Q: What is the target?

A: A two-component system response regulator from an Omnitrophica bacterium, possibly just one domain of it.

Q: Here are the target and the starting design, a 65-residue minibinder.

Target: MLMNGDVKKAKISVIDDEKDLVEALKDFLEPRNFTVSFAYDGRSGLEIIRKEKPDVVLLDIAMPDIDGRDVLVELKNNDDTKDIPVIMLTCKSAQVEIDYGMELGASAYITKPYESPHLLRQIAHVLDEKRSEDFKEKQ

Binder: QGLFRERLRGFTREELERSFERLADQFGDFALEQRQQPERPYDREMFEYFDRRFQEFEEELRRLQ

The predicted pose of the binder on its target:
């Protein structure tokens, strides 16, 4: 059976103004059967997330128009997007920054520079948690 | 398990990255297969296998930094 993987692939939205990083993430994730959408600023990021309804968002804090933490709060305050897990992927590495992002509702926090196994592991965890929650609701 | 981590300790960073790429490919196939068959039970044992391997690679790459 030849499957059309695009219909069933997990969707990841990447919101980060570093174009080289976004391209590297696409090159890493797409061969592994993820569909990647992206935006280079916070406002466009909110638009693409609402349109694509991704399974996971990778979100940087430092963007040219609005702070990624404000994007995170916006997502968590809207019924259409509040259940989408958000992984912060950012240079802000102090423990107080990490704790604050998690308090705002991030599902995980990855500091740059990161190792690819750590990134993929965090993605795998948030997908597993969502699938486990969906399974419990159907019981 | 400790045996797998001991094997990784002999690898260079480049060898670790190449070996991890193969694991990442396998995970991508696993994740797609699970999503294509939502009525089958989720294979948690296979997920935990990938989770342990990702952690082992991450720890070894960090050690080499």
């Amino acid at each position: 059976m030849l499957m059309n993987g695009d219909v069933k692939k997990a969707k990841i939205s990447v919101i980060d103004d570093e174009k080289d990083l976004v391209e590297a993430l696409k090159d890493f994730l797409e061969p592994r059967n993820f569909t990647v959408s992206f935006a280079y600023d916070g406002r466009s990021g909110l638009e693409i997330i609402r349109k694509e309804k991704p399974d996971v968002v990778l979100l940087d804090i430092a963007m040219p128009d609005i702070d990624g933490r404000d994007v995170l709060v916006e997502l968590k305050n809207n019924d259409d997007t509040k259940d989408i897990p958000v992984i912060m992927l950012t240079c802000k590495s102090a423990q107080v920054e990490i704790d604050y992002g998690m308090e705002l509702g991030a599902s995980a926090y990855i500091t740059k520079p990161y190792e690819s196994p750590h990134l993929l592991r965090q993605i795998a965890h948030v997908l597993d948690e969502k699938r486990s929650e969906d399974f419990k609701e159907k019981q | 398990q400790g045996l797998f981590r001991e094997r990784l300790r002999g690898f260079t960073r480049e060898e670790l990255e190449r070996s991890f790429e193969r694991l990442a490919d396998q995970f991508g196939d696993f994740a797609l297969e699970q999503r294509q068959q939502p009525e089958r039970p989720y294979d948690r044992e296979m997920f935990e296998y990938f989770d342990r391997r990702f952690q082992e690679f991450e720890e070894e790459l960090r050690r080499l930094q």

Where do they meet?

A: Binder helices 2 and 3 cover a hydrophobic target patch around F28, P117, L120 and A124, bordered by charged residues including R32, D55, E115, R121 and D128. All structures and binding outcomes here are computed predictions, not measurements. Each mutant is compared with the template, the best design so far.

Q: Binder F27 touches target L120 and A124, while binder R35 pairs with target D55 and contacts K8, K9 and A10. What is the predicted net effect of F27Y+R35K?

A: A large loss in binding, with no reliable pose. Burying a hydroxyl or shortening the charged side chain could each be responsible.

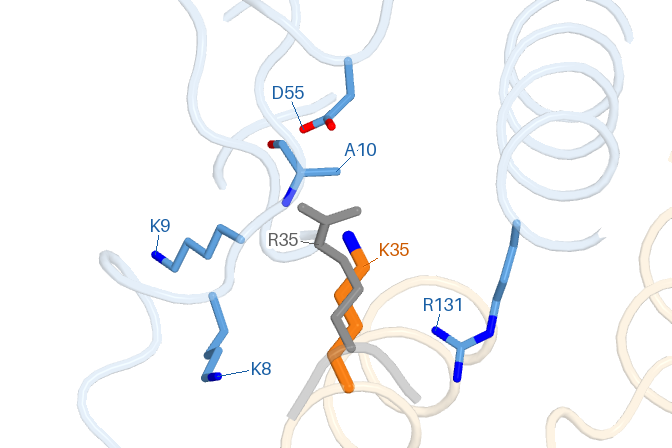
R35K overlaid near target K8, A10 and D55, with the old side chain gray, the new one orange and target residues blue. The close-ups each come from a single predicted structure, whose polar contacts are dashed; the text counts only contacts that most of the models share.

Q: Binder F57 rests on target P117, and Q65 hydrogen-bonds to target E115. Is F57W+Q65R predicted to bind more strongly or more weakly?

A: More weakly. W57 still meets P117, but R65 finds no steady partner. Binder R13 also loses its salt bridge to E115, and E21 trades its backbone hydrogen bond to target R32 for a salt bridge. Losing hold of E115 may explain the decline.

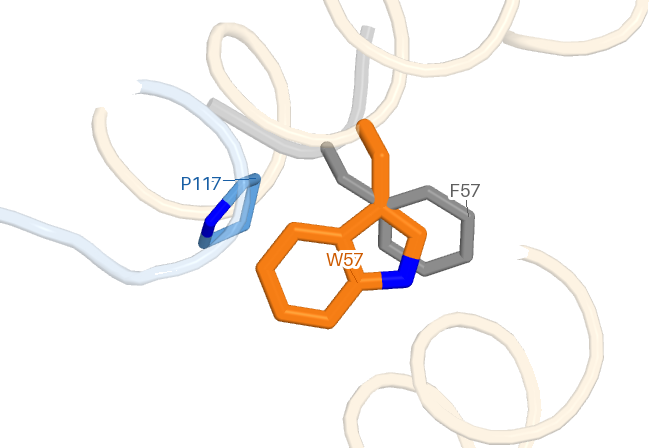
F57W beside target P117.

Q: Binder E21 hydrogen-bonds through backbone to target R32, and Q55 hydrogen-bonds to and lies against target R121. Would E21D+Q55D be a step backward?

A: No, a predicted step forward, and it becomes the template. D21 keeps the backbone bond and adds a salt bridge to R32, while binder D55 forms one with R121. Short acidic side chains seem to suit these arginines, though neither mutation is isolated.

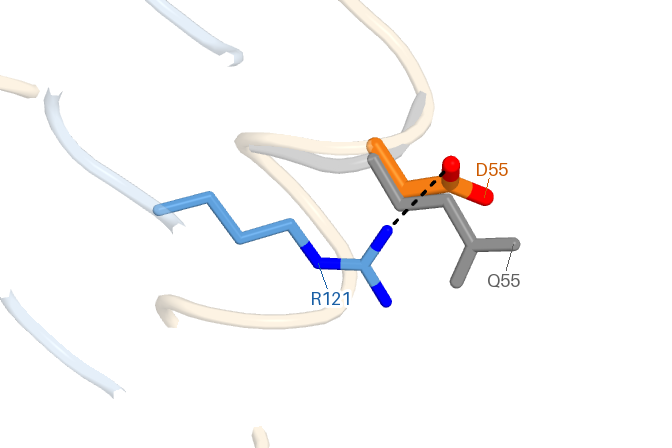
Q55D beside target R121.

Q: Binder R13 pairs with target E115, and L61 lies against target E115 and P117. Should I expect R13W+L61Q to leave binding intact?

A: Expect a change, much for the worse, with no dependable pose. Removing both a complementary charge and a hydrophobic contact probably undermines this end of the interface.

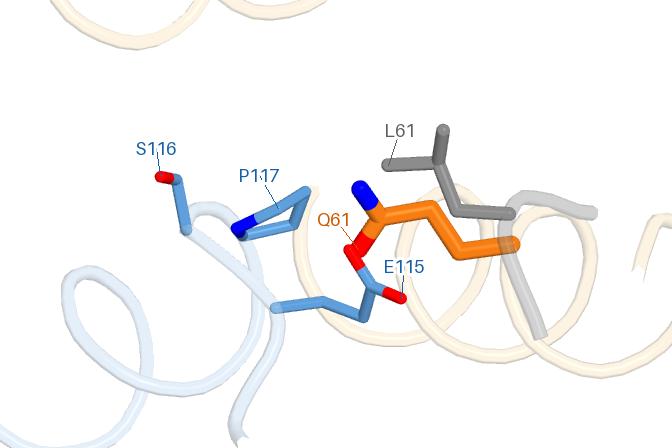
L61Q overlaid near target E115, S116 and P117.

Q: Binder F20 nestles among target F28, S116, P117 and L120. Binder Y42 hydrogen-bonds to target D128 and touches R131. Is F20Q+Y42T worth pursuing?

A: No, it is predicted to bind far worse and cannot be placed with confidence. Polar glutamine is plausibly a poor substitute for a ring in that hydrophobic patch, though Y42T could contribute.

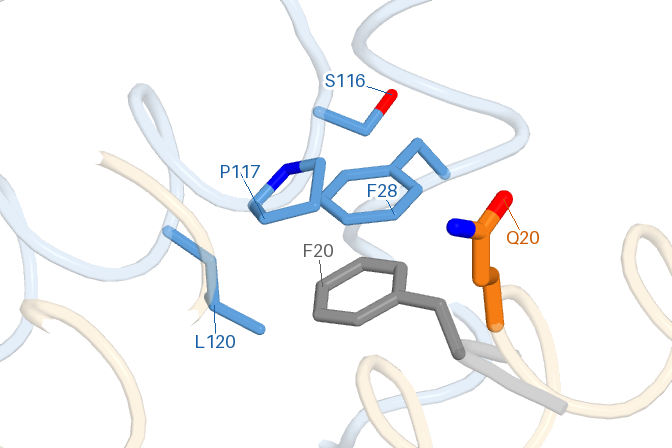
F20Q overlaid near target F28, P117 and L120.

Q: Binder D21 pairs with target R32, and R35 with target D55. What would you anticipate from D21Y+R35D?

A: A steep predicted decline, leaving the pose uncertain. Tyrosine cannot form a salt bridge, and aspartate at 35 would face a like charge on the target.

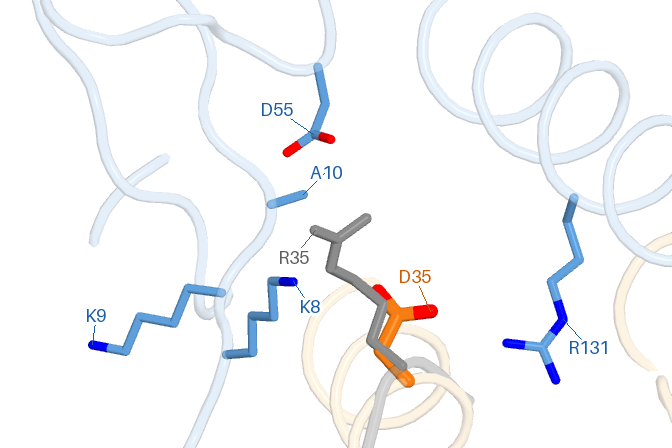
R35D overlaid near target K8, A10 and D55.

Q: Binder R13 pairs with target E115, and A24 sits against target R32. What net effect is predicted for R13E+A24E?

A: A large loss, with no trustworthy pose. E13 may repel E115. E24 might seem a match for R32, but it also brings bulk and charge close to the hydrophobic patch.

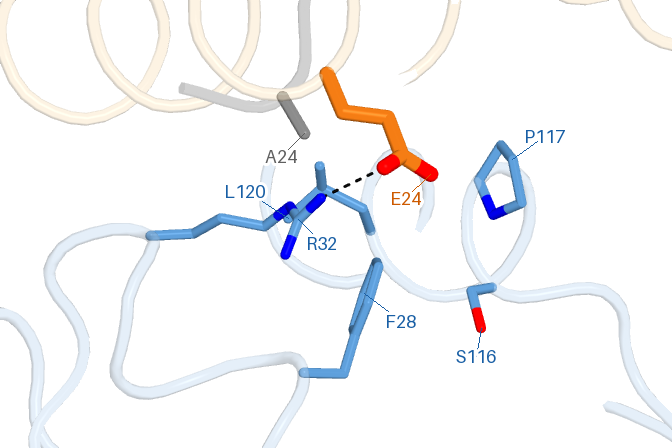
A24E near target F28, R32 and L120.

Q: Binder A24 touches target R32, F27 touches L120 and A124, and F47 touches A124, H125 and D128. Is A24G+F27T+F47Y stronger or weaker?

A: Much weaker in the prediction, which settles on no clear pose. Glycine and threonine may loosen helix 2 and remove hydrophobic contact, while tyrosine adds a hydroxyl to accommodate. Their effects cannot be separated.

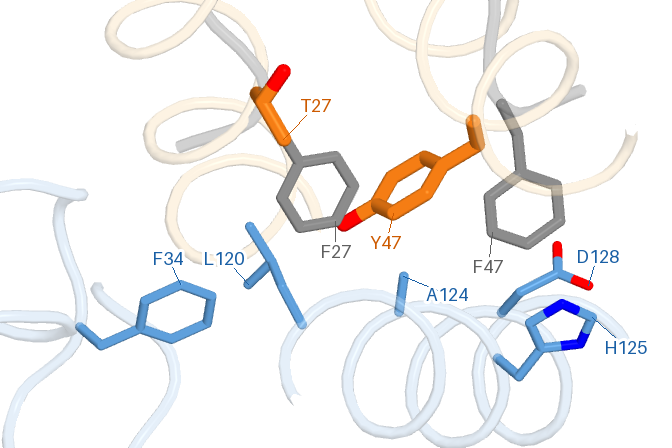
F47Y and F27T overlaid near target L120, A124 and H125.

Q: Binder L3 has no steady partner, while Y42 contacts target D128 and R131. Would L3E+Y42Q set the binder back?

A: No, predicted binding improves, making this the template. Neither new side chain holds the target steadily, but binder Q34 now leans on target R131 and Q36 hydrogen-bonds to the backbone of target K8. The region may settle differently, although the contacts give no clear explanation.

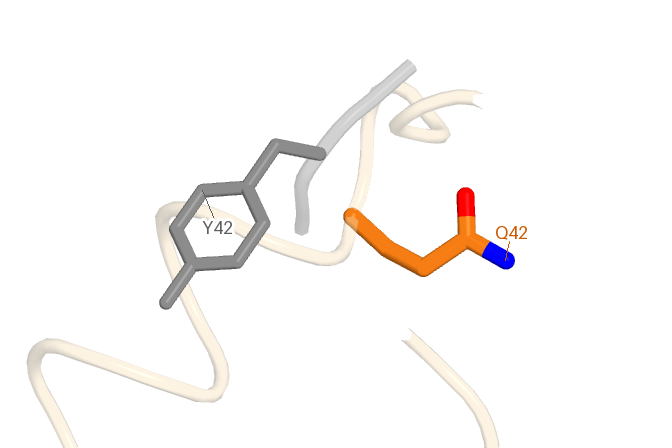
Y42Q, with the old binder overlaid on the new pose and no target residue near enough to draw.

Q: Binder F20 now touches target F28, S116 and P117, and A24 touches R32. Should F20Q+A24M preserve binding or change it?

A: Change it, with a severe predicted drop and no credible pose. Methionine apparently cannot make up for the missing ring, and may itself crowd the interface.

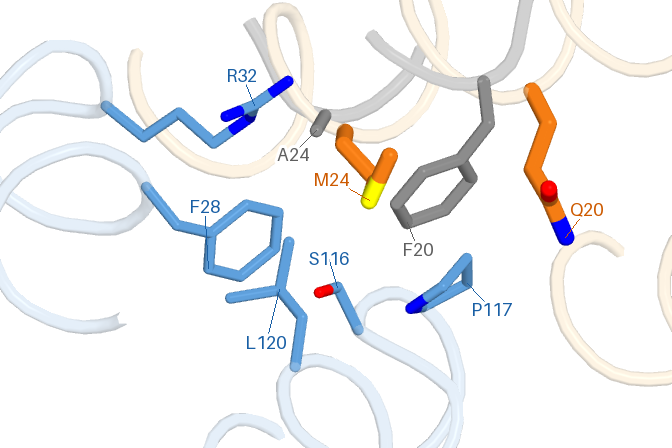
A24M and F20Q near target F28, R32, P117 and L120.

Q: Binder F20 sits in that same patch, Q42 has no steady partner, and R44 pairs with target D128. Does F20Q+Q42T+R44Q merit pursuing?

A: No, predicted binding is far worse and the placement unreliable. Every mutant containing F20Q fares this way, suggesting the ring matters, but here the charge facing D128 is removed too.

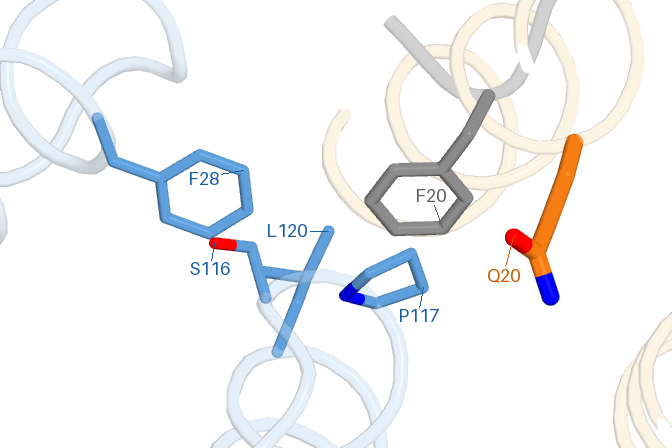
F20Q near target F28, S116, P117 and L120.

Q: Binder A24 lies against target R32, and Q37 hydrogen-bonds through backbone to target R131. What do you anticipate for A24M+Q37R?

A: A sharp computed decline, without a convincing pose. Methionine may be too large for the gap, and R37 would bring positive charge near R131.

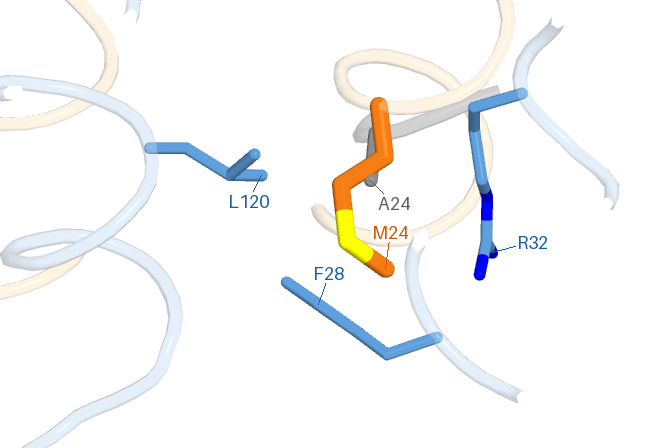
A24M near target F28, R32 and L120.

Q: Besides that A24 contact, binder D51 pairs with target R121 and hydrogen-bonds to H125. What is the modelled effect of A24M+D51E?

A: A large net loss, again with an uncertain pose. D51E keeps the charge, so suspicion falls on the recurring A24M, though glutamate's extra length could also disturb the fit.

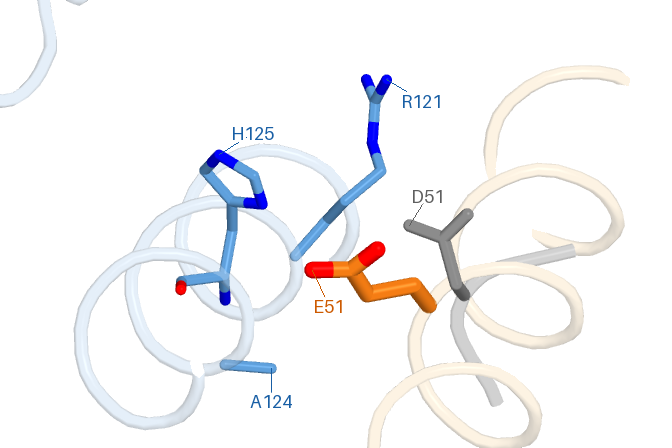
D51E near target R121, A124 and H125.

Q: Binder A31 and Q42 lack steady partners, and E39 touches target R131. Is A31L+E39D+Q42T stronger or weaker?

A: Stronger, as predicted, and it becomes the template. L31 reaches target F34 and L127, D39 forms a salt bridge with K138, and T42 hydrogen-bonds to D128 and R131. Binder R40 and P41 also engage target R131 and F135, while binder Q34, R35 and Q36 each give up some contact. Added hydrophobic burial and a better anchored loop probably outweigh those losses, with no single mutation earning the credit.

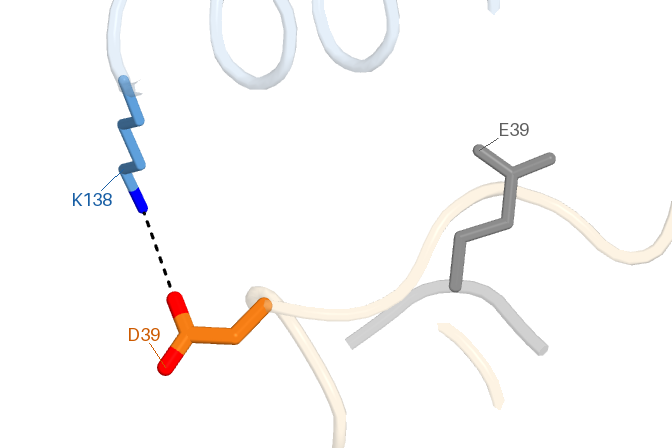
E39D beside target K138, with the old binder overlaid on the new pose.

Q: Binder F20 touches target F28, S116, P117 and L120, while binder D25 and D55 pair with target R32 and R121. Would F20V+D25Y+D55Q be a step backward?

A: Yes, predicted binding worsens greatly. V20 reaches only P117, Y25 lies against target P31 and R32, and Q55 merely touches R121. Binder L31 also slips off target L127. Small gains elsewhere apparently cannot offset an underfilled patch and lost salt bridges.

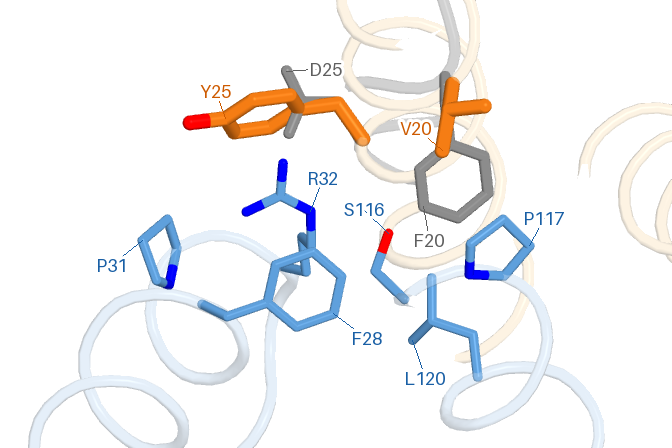
F20V and D25Y near target F28, P31, R32 and P117.

Q: Binder R13 pairs with target E115, F20 occupies the hydrophobic patch, and D39 pairs with target K138. Should R13N+F20L+D39L leave binding intact?

A: No, the prediction is far worse. N13 has no steady partner and L20 keeps only P117. L39 shifts to target R131 and F135, and the binder loop makes a new salt bridge to R131 through D43 but loses contacts from R40, P41 and T42. Hydrophobicity alone seems insufficient at 20, though the lost charges may matter as much.

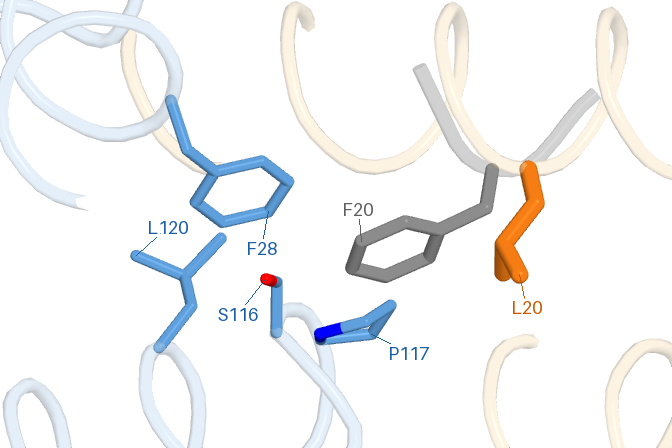
F20L near target F28, S116, P117 and L120.

Q: Which design is best overall?

A: The template carrying L3E+E21D+A31L+E39D+Y42T+Q55D relative to the start. It is predicted to bind far better than the starting design, with a confidently modelled interface.

Final binder: QGEFRERLRGFTREELERSFDRLADQFGDFLLEQRQQPDRPTDREMFEYFDRRFDEFEEELRRLQ

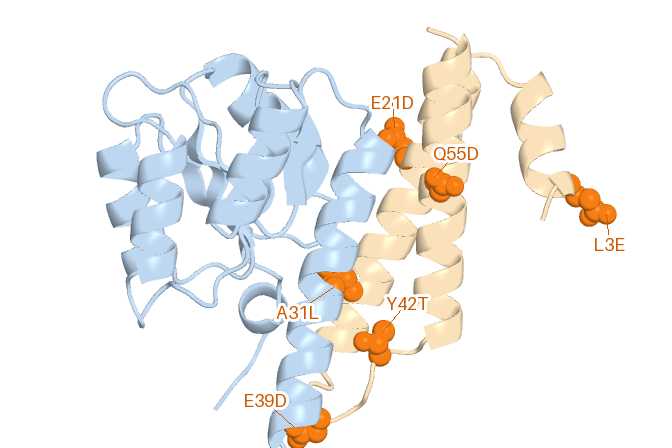
The final complex, with the target pale blue, the binder pale orange and side chains that differ from the start as orange spheres.

Q: What does this target want from a binder?

A: The predictions favor a hydrophobic center: binder F20 against target F28, P117 and L120, supported by binder F27, F47, F54, F57 and L61, with L31 reaching target F34 and L127. Alanine seems to suit the tight spot at binder position 24.

Around that center they favor complementary charges. Binder D21 and D25 face target R32, binder D51 and D55 face R121, and binder D39 faces K138. Binder R13, R35 and R44 meet target E115, D55 and D128, respectively. A small hydrogen-bonding threonine fits loop position 42, although the improvement with glutamine there suggests some latitude.

They disfavor smaller or polar replacements for binder F20, changes to A24 or F27, and removing or reversing the paired charges. Because mutations always come in combination, these preferences are inferences, best supported where a pattern recurs, as at positions 20 and 24.